Antibody Fv design against a DUF952 domain-containing protein from Chloroflexota

Target (residues unprefixed): MNSKPQKILHVTTSKIWNQFQSLPFYETESLKNEGFIHNCTKGQLLNVIGRHFSSHQALILLEIETAKLKSPLLMEESYPNDWYPHIYGRLNKDAITRVIPIEADSFGSFILPDNL

Starting Fv (heavy chain H:, light chain L:, each numbered sequentially): VH: EVQLQESGPSLVKPSQTLSLTCSVTGDSVTSGYWSWIRKFPGNKLEYMGYIHYSGVTTYHPSLKSRISITRDTSKNQYYLQLNSVTTEDTATYYCARIHVFYWGQGTSVTVSS VL: DIVLTQSPATLSVTPGDSVSLSCRASQSEDPVLHWYQQKSHESPRLLIKYTDELESGIPSRFSGSGSGTDFTLSINSVETEDFGMYFCQQKTDTSMTFGGGTKLEIK

Predicted structure:
């Protein structure tokens, strides 16, 4: 699936998100260490949370409109037959359409908002 | 600081297999994208392929039938194998960590009978 | 496959001149695009990443610009250390290629 989605999601924490409060952009350690910012589609979100955020009780989702990105967006195969959206550069904040807090339930599972 | 160093034979006969090693220090081959690039006589650069941290490989379509990129995480090395070489494979071969822009020094390989 | 056409193939200048080097992609818009310098017997050295971001340690006389299929590396007031080969490199979902290079040489 190589077509670019209209909307993508980035998973972060309030601690990381707040570091960019006064800046017109957002970036991650992965931009420095891997050359891009990790994102996912709605259908990939629970896998991302389970792989990388399983110990967290609260997370922040950034909903991104890909047409507003100033940095290139590539769909890349991060796992066999599983293509993920990668932003090659800083994420301009005016491409972020929603900042959505989510919380785990008492079993540690995240319930996605209906309006994703 | 990430450093990459190529090693392997400088001369290979036609129809044989070219095997090169990239030794990596300062980072793990299980992190990021690790590639092989070659420069032909006349200064043309060709991206050959990479191995992803998950083990997924991607190869240039023209080489897909005869190239293999593998790794050994215990030695922190990754490898190029190019089968059935011809004189047209004579080039300087570089290992490189793409997207964060570290290159080895390059190793010259001549394919000649 | 995406072809990057660099022009001119050779650019002869006097130190102090300002120059622009062109890189044109045959198709695909908004690729990940980088610029490298390579001097004889050296590995490529990154100058500009993501079209217009100057790499740490690179002099500010270098700059990049462009979008779509047309990209430019600019050098304001060329210095003698700047002579050598310049390559653009692109990445898209399906392709990673290099341009044929521009040789910057002393007039």
């Amino acid at each position: 699936m190589n077509s670019k989605p209209q909307k993508i999601l980035h998973v972060t924490t309030s601690k990381i998100w707040n570091q960019f409060q006064s800046l017109p952009f957002y970036e991650t350690e992965s931009l420095k260490n891997e050359g891009f910012i990790h994102n996912c589609t709605k259908g990939q979100l629970l896998n991302v949370i389970g792989r990388h955020f399983s110990s967290h009780q609260a997370l922040i989702l950034l909903e991104i409109e890909t047409a507003k990105l100033k940095s290139p967006l590539l769909m890349e195969e991060s796992y066999p037959n599983d293509w993920y959206p990668h932003i090659y550069g800083r994420l301009n904040k005016d491409a972020i359409t929603r900042v959505i807090p989510i919380e785990a339930d008492s079993f540690g599972s995240f319930i996605l908002p209906d309006n994703l | 600081e990430v450093q990459l160093q190529e090693s392997g034979p400088s001369l290979v006969k036609p129809s044989q297999t070219l095997s090169l090693t990239c030794s990596v220090t300062g980072d793990s081959v299980t992190s990021g994208y690790w590639s092989w690039i070659r420069k032909f006589p006349g200064n043309k650069l060709e991206y050959m392929g990479y191995i992803h941290y998950s083990g997924v490989t991607t190869y240039h379509p023209s080489l897909k039938s005869r190239i293999s990129i593998t790794r050994d995480t215990s030695k922190n090395q990754y490898y190029l194998q190019l089968n059935s070489v011809t004189t047209e494979d004579t080039a300087t071969y570089y290992c490189a960590r793409i997207h964060v822009f570290y290159w080895g020094q390059g190793t010259s390989v001549t394919v000649s009978s | 496959d995406i072809v990057l056409t660099q022009s001119p193939a050779t650019l002869s200048v006097t130190p102090g001149d300002s120059v622009s080097l062109s890189c044109r992609a045959s198709q695909s818009e908004d690729p990940v695009l980088h610029w490298y310098q390579q001097k004889s017997h050296e590995s490529p050295r990154l100058l500009i990443k993501y079209t217009d971001e100057l790499e740490s340690g690179i002099p500010s006389r270098f700059s990049g610009s462009g979008s779509g299929t047309d990209f430019t590396l600019s050098i304001n007031s060329v210095e003698t250390e700047d002579f050598g080969m310049y390559f653009c490199q692109q990445k898209t979902d399906t392709s990673m290629t290099f341009g044929g290079g521009t040789k910057l040489e002393i007039k």

All structures and binding effects here were predicted rather than measured, and may be mistaken.

Candidate 1 carried L:P31A in CDR-L1, and the calculation rated it level with the starting design, which remained the template. Proline and alanine alike only grazed the target's Pro72. Neighboring L:Asp30 formed a salt bridge with Lys4, without evident benefit.

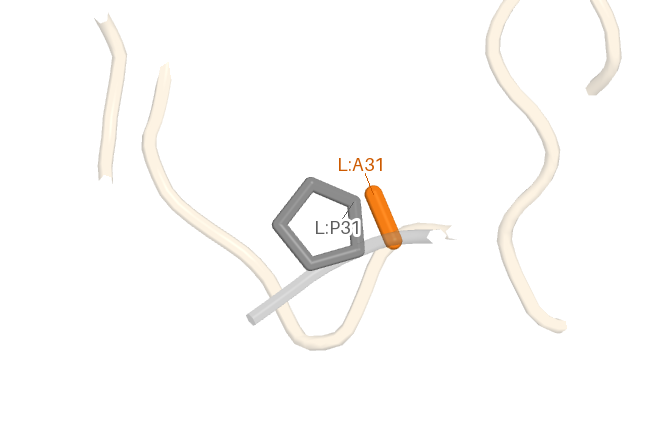
L:P31A, with no target residue near enough to draw; close-ups show old side chains in gray, new ones in orange and target residues in blue. Dashes in these pictures mark polar contacts in a single prediction; the discussion ignores those that don't recur across predictions.

Candidate 2 combined H:Y33F in CDR-H1, H:S54M in CDR-H2 and L:D93L in CDR-L3, and was disfavored by the calculation. In the template, H:Tyr33 lay against Phe36, H:Ser54 hydrogen-bonded to the Ser78 backbone, and L:Asp93 rested on Leu74 and Met75 while bonding to the latter's backbone. Every replacement removed a polar group, but the candidate could not be placed reliably on the target, leaving the cause unresolved.

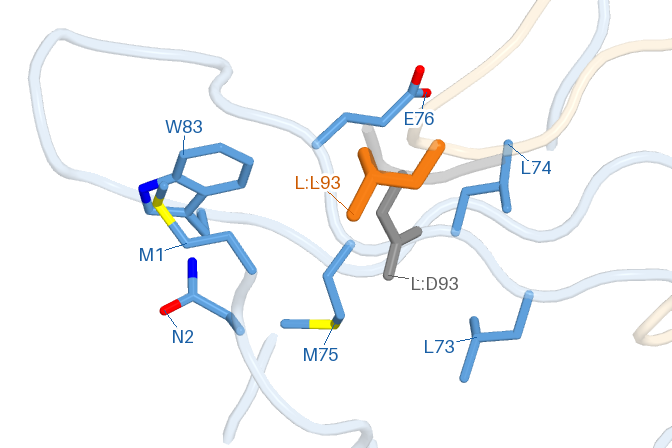
L:D93L near Leu74, Met75 and Trp83.

Candidate 3 introduced L:P31K in CDR-L1, and the modelled interface improved. Like proline, the lysine merely brushed Pro72. Elsewhere, L:Tyr50 settled against the target's Leu31 and L:Asp30 paired with Lys4. That salt bridge had also appeared with alanine, so it seems insufficient to explain the gain, and the lysine's own contacts offered no reason. This became the template.

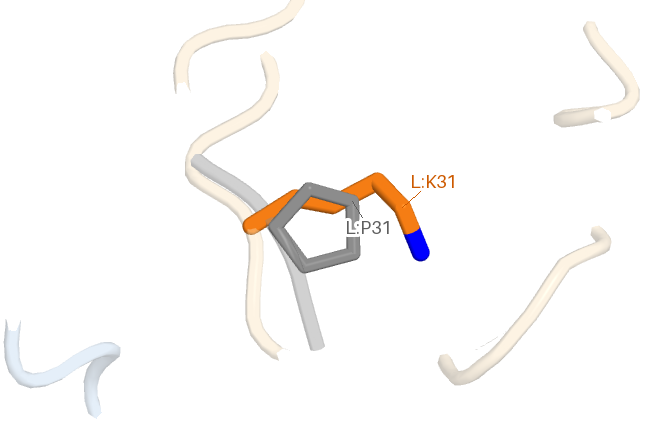
L:P31K, with no target residue within drawing range.

Candidate 4, L:T92S in CDR-L3, was favored by the calculation and became the template. Both side chains sat at the fringe of Leu74. Adjacent L:Asp93 gained a salt bridge with Lys4, while L:Val32 lost contact with Pro72. Removing threonine's branching methyl may have let the loop adjust, an indirect effect at most.

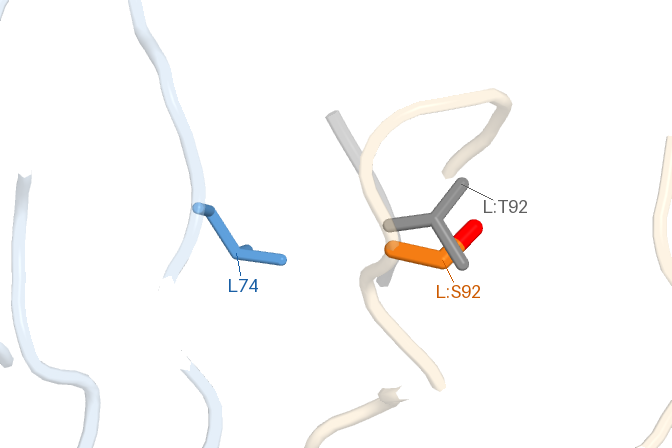
L:T92S beside Leu74.

With H:H52N in CDR-H2, candidate 5 left the modelled interface about as good as before. Histidine had leaned on Ser78, whereas asparagine hydrogen-bonded to the backbone of Glu77 and Ser78, a natural role for an amide beside a strand. H:Tyr53 also engaged Ser78, and H:Arg97 bonded to the Asn33 backbone, but H:Ile98 let go of Asn33 and Glu34. Gains and losses may have cancelled, and the template was kept.

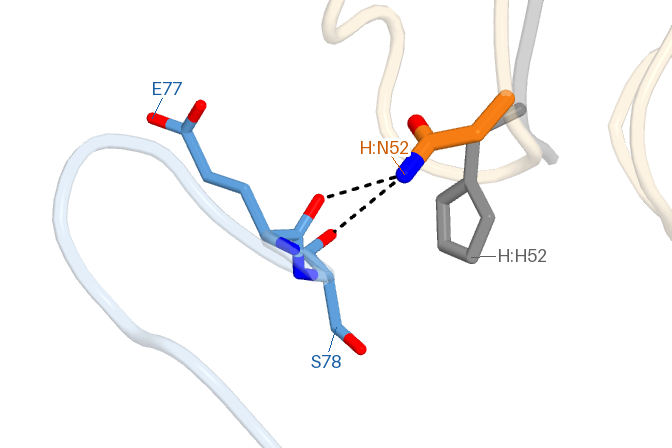
H:H52N with Glu77 and Ser78.

Candidate 6 made H:V56H in CDR-H2, and the modelled interface deteriorated sharply. Valine had nestled against Tyr79 and Pro80, but histidine contacted Glu77 instead, and L:Asp30 lost its contact with Pro72. The aromatic and proline rings at this end of the strand probably suit a compact nonpolar group better than a larger, polar imidazole.

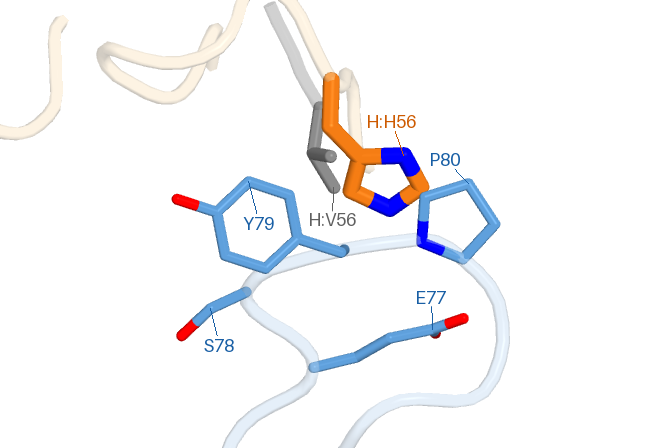
H:V56H among Glu77, Tyr79 and Pro80.

Candidate 7 joined H:Y53F in CDR-H2, L:Y50M in CDR-L2 and L:K91L in CDR-L3. The calculation strongly disfavored it. H:Tyr53 had been marginal to the interface, as was the phenylalanine. L:Tyr50 had covered Leu31, Tyr88 and Gly89 and hydrogen-bonded to the Gly35 backbone, whereas methionine retained only Tyr88. Leucine preserved the contacts of L:Lys91 with Leu74 and Tyr88 but could not form its salt bridge with Glu76. The lost polar interactions were plausible causes, though their effects could not be separated.

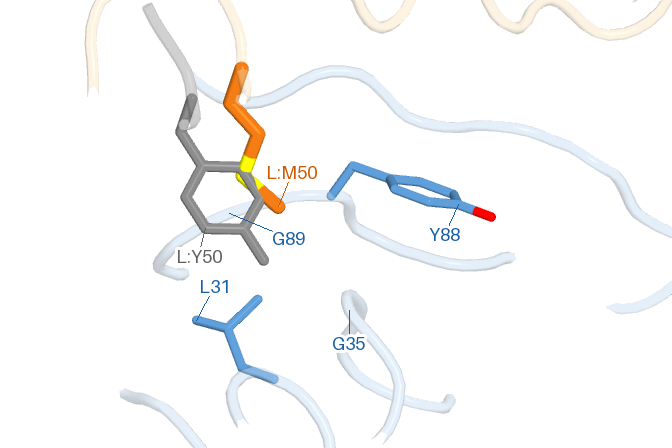
L:Y50M with Leu31, Gly35, Tyr88 and Gly89.

Candidate 8 brought together H:T58N in CDR-H2, H:H99N in CDR-H3 and L:D30T in CDR-L1, and the modelled interface improved. H:Asn99 kept histidine's hydrogen bond to Tyr88 and also fitted against that residue. Heavy position 58 had no lasting contact in either form, and L:Thr30 gave up the aspartate's contact with Pro72.

The Fv shifted on the target, so that the H:Gly32 backbone bonded to Glu34, H:Tyr33 reached His86 and H:Arg97 bonded to the Asn33 backbone. Meanwhile H:Ile98 left Asn33 and Glu34, and L:Val32 left Tyr88. The smaller amide may have permitted this seating, but the comparison could not credit any one mutation. All three entered the template.

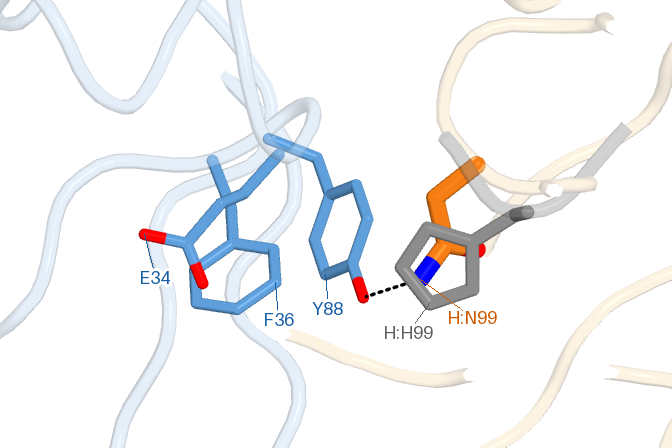
H:H99N with Glu34, Phe36 and Tyr88.

Candidate 9 carried H:S31G and H:Y33R in CDR-H1 with H:N99Y in CDR-H3, and was heavily disfavored by the calculation. Glycine lost the serine's faint contact with Glu34. H:Tyr33 had lain against Phe36 and His86 and hydrogen-bonded to Ser78 and the Glu77 backbone; arginine kept only the backbone bond. H:Tyr99 contacted Phe36 and Tyr88 and bonded to Glu76, but lacked asparagine's bond to Tyr88. The backbone bonds of H:Gly32 to Glu34 and L:Lys31 to Leu73 also vanished. The new contacts apparently could not compensate for these losses.

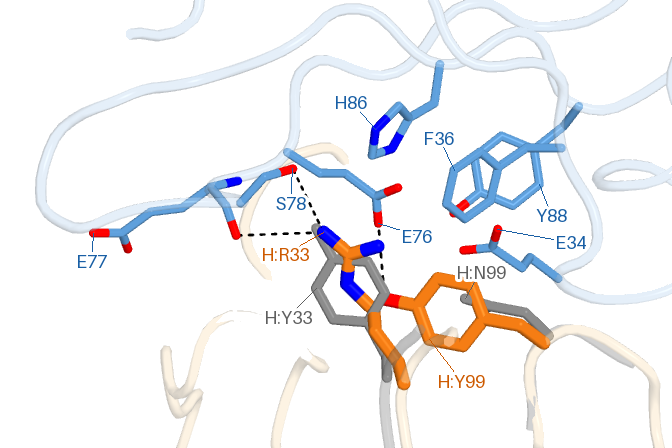
H:Y33R and H:N99Y around Phe36, Glu76, Glu77, His86 and Tyr88.

For candidate 10, L:L33F in CDR-L1, the calculation showed no clear preference. Neither side chain made sustained contact with the target, so the larger ring seemed simply to be tolerated. The template stayed as it was.

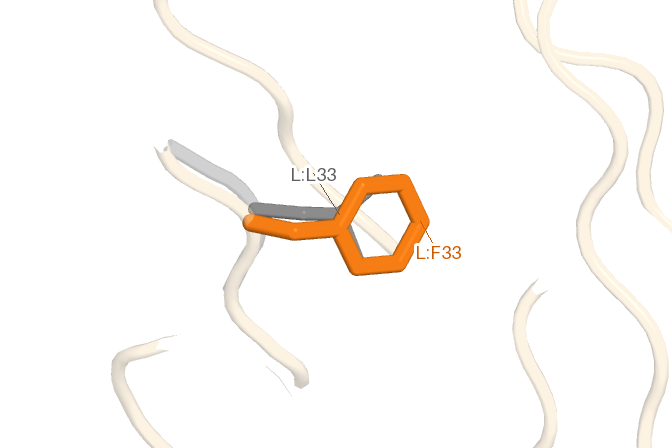
L:L33F, with no target residue close enough to show.

Candidate 11 combined H:V29I in CDR-H1, H:H52N in CDR-H2 and L:L33F in CDR-L1, and the calculation favored it. Heavy position 29 and light position 33 made no steady target contact before or after. H:His52 had touched Ser78 and bonded to its backbone, and asparagine extended the backbone bonding to Glu77. H:Tyr53 gained a close, hydrogen-bonded contact with Ser78, and H:Ser31 met Glu34. H:H52N and L:L33F had each been neutral alone, the former in an earlier template, so the gain could reflect H:V29I, the combination or the shifted pose. This became the template.

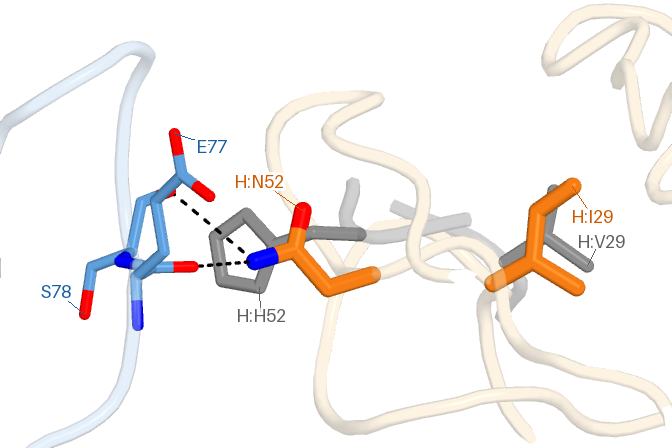
H:H52N and H:V29I, shown with Glu77 and Ser78.

Candidate 12, L:S92A in CDR-L3, left the modelled interface essentially unchanged and was not adopted. Alanine, like serine, only skimmed Leu74. The hydroxyl thus appeared dispensable, consistent with small size having been serine's advantage over threonine.

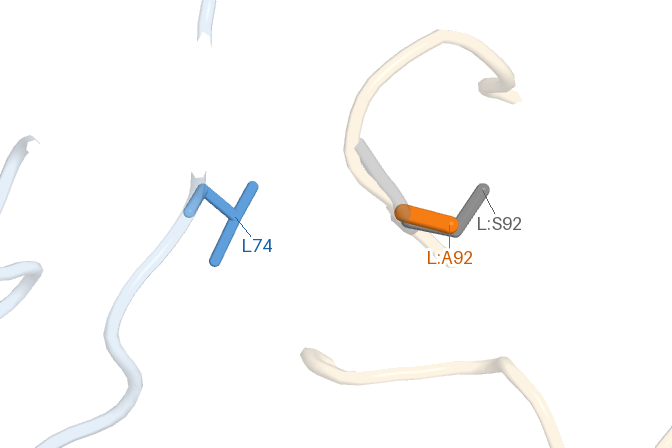
L:S92A next to Leu74.

With H:Y53S in CDR-H2, candidate 13, the modelled interface deteriorated. Tyrosine had spread across His38, Ser78 and Tyr79 and hydrogen-bonded to Ser78, while serine held no stable contact. H:Tyr33 also lost His86, L:Asp93 its close fit with Met75, and L:Thr94 its contact with Trp83. A hydroxyl without the ring was probably too short to bridge this surface.

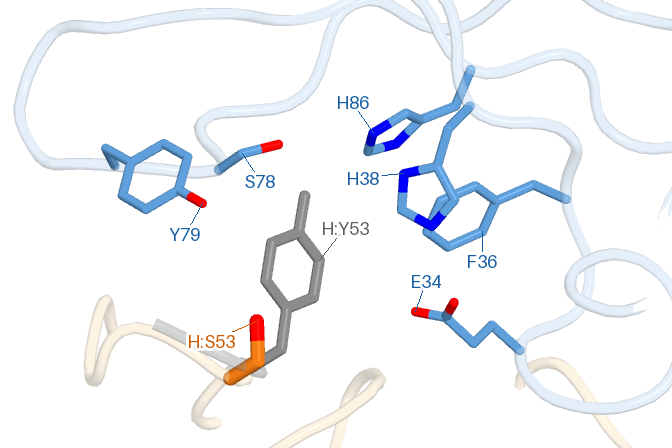
H:Y53S near His38, Ser78 and Tyr79.

Candidate 14 comprised H:R97M in CDR-H3, L:Y50R in CDR-L2 and L:S92N in CDR-L3, and was strongly disfavored by the calculation. The Fv took up a different pose. Methionine lost the hydrogen bond from H:Arg97 to the Asn33 backbone. L:Tyr50 had rested on Pro72 and Tyr88, but arginine lay against Leu46 and Leu112, near the like charge of Lys42. L:Asn92 grazed Asp105 and Phe107 rather than Leu74. These contacts may have followed from the move rather than caused it, and no single mutation could be blamed.

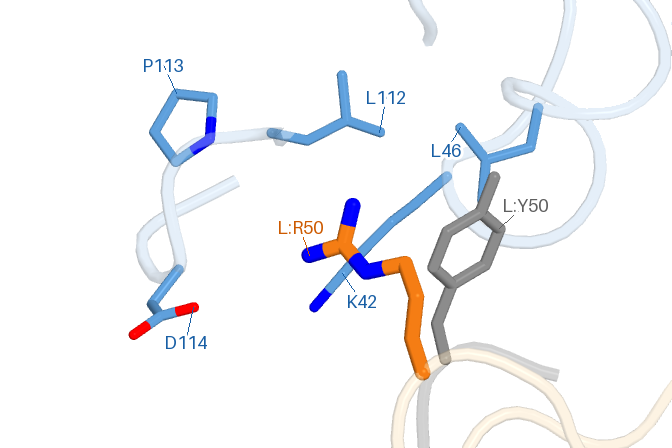
L:Y50R near Lys42, Leu46 and Leu112, with the old binder overlaid on the new pose.

Candidate 15 restored histidine in CDR-H3 through H:N99H, and the modelled interface deteriorated markedly. Histidine still touched Tyr88 but lacked asparagine's hydrogen bond to it. H:Ser31 lost Glu34, and L:Lys31 and L:Asp93 lost their bonds to the Leu73 and Met75 backbone. New contacts, including a bond from L:Tyr50 to the Gly35 backbone, did not make up for this. Histidine had bonded to Tyr88 in earlier templates, so the preference for asparagine probably depended on the shifted pose.

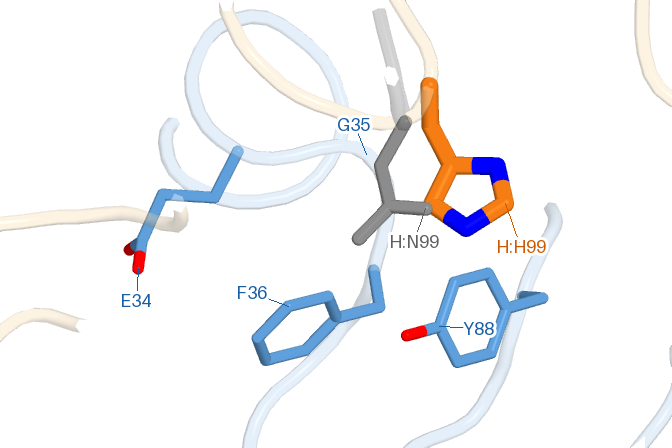
H:N99H with Glu34, Phe36 and Tyr88.

Candidate 16 paired H:S31V and H:Y33P in CDR-H1 with H:Y53V in CDR-H2. The calculation disfavored it by a wide margin. H:Val31 contacted Asn33 where serine had met Glu34. Proline lost the contacts of H:Tyr33 with Phe36, Glu76 and His86, and H:Val53 lay by Glu34 and Phe36 instead of His38, Ser78 and Tyr79. H:Gly32 no longer bonded to Glu34, and H:Asn99 parted from Tyr88. Removing both aromatic rings may have unseated the heavy chain, though proline could also have distorted its loop.

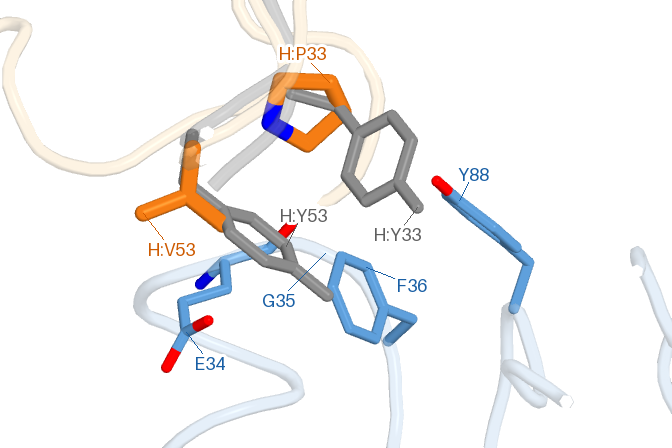
H:Y53V and H:Y33P near Glu34, Phe36 and Tyr88, with the old binder superimposed on the new pose.

Candidate 17 reversed a charge in CDR-L3 with L:D93K, and the modelled interface deteriorated steeply. Aspartate had fitted against Leu74 and Met75 and hydrogen-bonded to the Met75 backbone, whereas lysine contacted Met1 instead. L:Lys31 lost Leu73 and Leu74, and L:Thr94 lost Trp83, despite some new light-chain contacts with Pro72, Tyr88 and Gly35. A short carboxylate can accept a hydrogen bond from a backbone amide, which lysine's side chain cannot, and this probably helped hold the light chain along the strand.

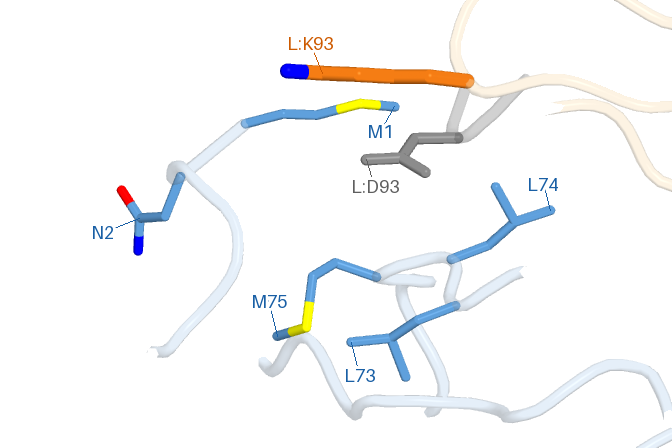
L:D93K with Met1, Leu74 and Met75.

The best design was candidate 11, greatly favored by the calculation over the start and with a confidently predicted interface. It carried H:V29I, H:H52N, H:T58N, H:H99N, L:D30T, L:P31K, L:L33F and L:T92S.

Final Fv: VH: EVQLQESGPSLVKPSQTLSLTCSVTGDSITSGYWSWIRKFPGNKLEYMGYINYSGVTNYHPSLKSRISITRDTSKNQYYLQLNSVTTEDTATYYCARINVFYWGQGTSVTVSS VL: DIVLTQSPATLSVTPGDSVSLSCRASQSETKVFHWYQQKSHESPRLLIKYTDELESGIPSRFSGSGSGTDFTLSINSVETEDFGMYFCQQKSDTSMTFGGGTKLEIK

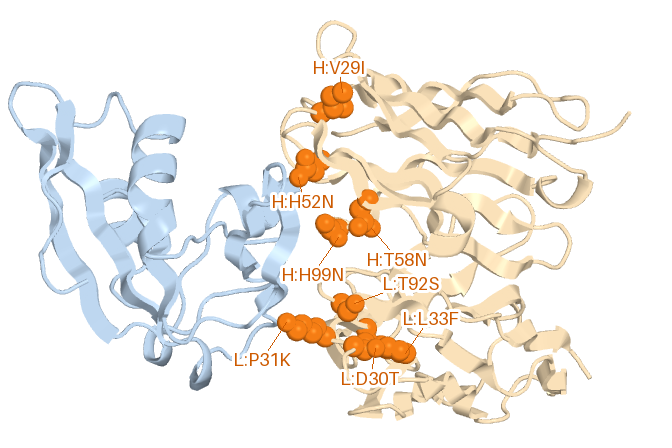
The final complex, with the target in pale blue, the binder in pale orange and side chains that differ from the start as orange spheres.

Overall, the predictions favored a binder that followed the Leu73 to Tyr79 strand with backbone hydrogen bonds from L:Lys31, L:Asp93, H:Asn52 and H:Ser54, while holding Tyr88 and the helical Asn33 and Glu34. Single mutations gave the clearest support to a short acidic residue at L:93, a small amide at H:99 against Tyr88, a compact nonpolar residue at H:56 against Tyr79 and Pro80, and an aromatic ring at H:53. At the margin, they favored lysine at L:31 and a small residue at L:92.

H:Tyr33 on Phe36 and His86, L:Tyr50 on Tyr88, L:Lys91 paired with Glu76 and H:Arg97 at Asn33 also looked worth keeping, although they were only changed in groups. The predictions argued against histidine at H:56, histidine at H:99 in the final pose, a positive charge at L:93, shrinking the interface tyrosines, and trading several polar contacts for hydrophobic ones at once.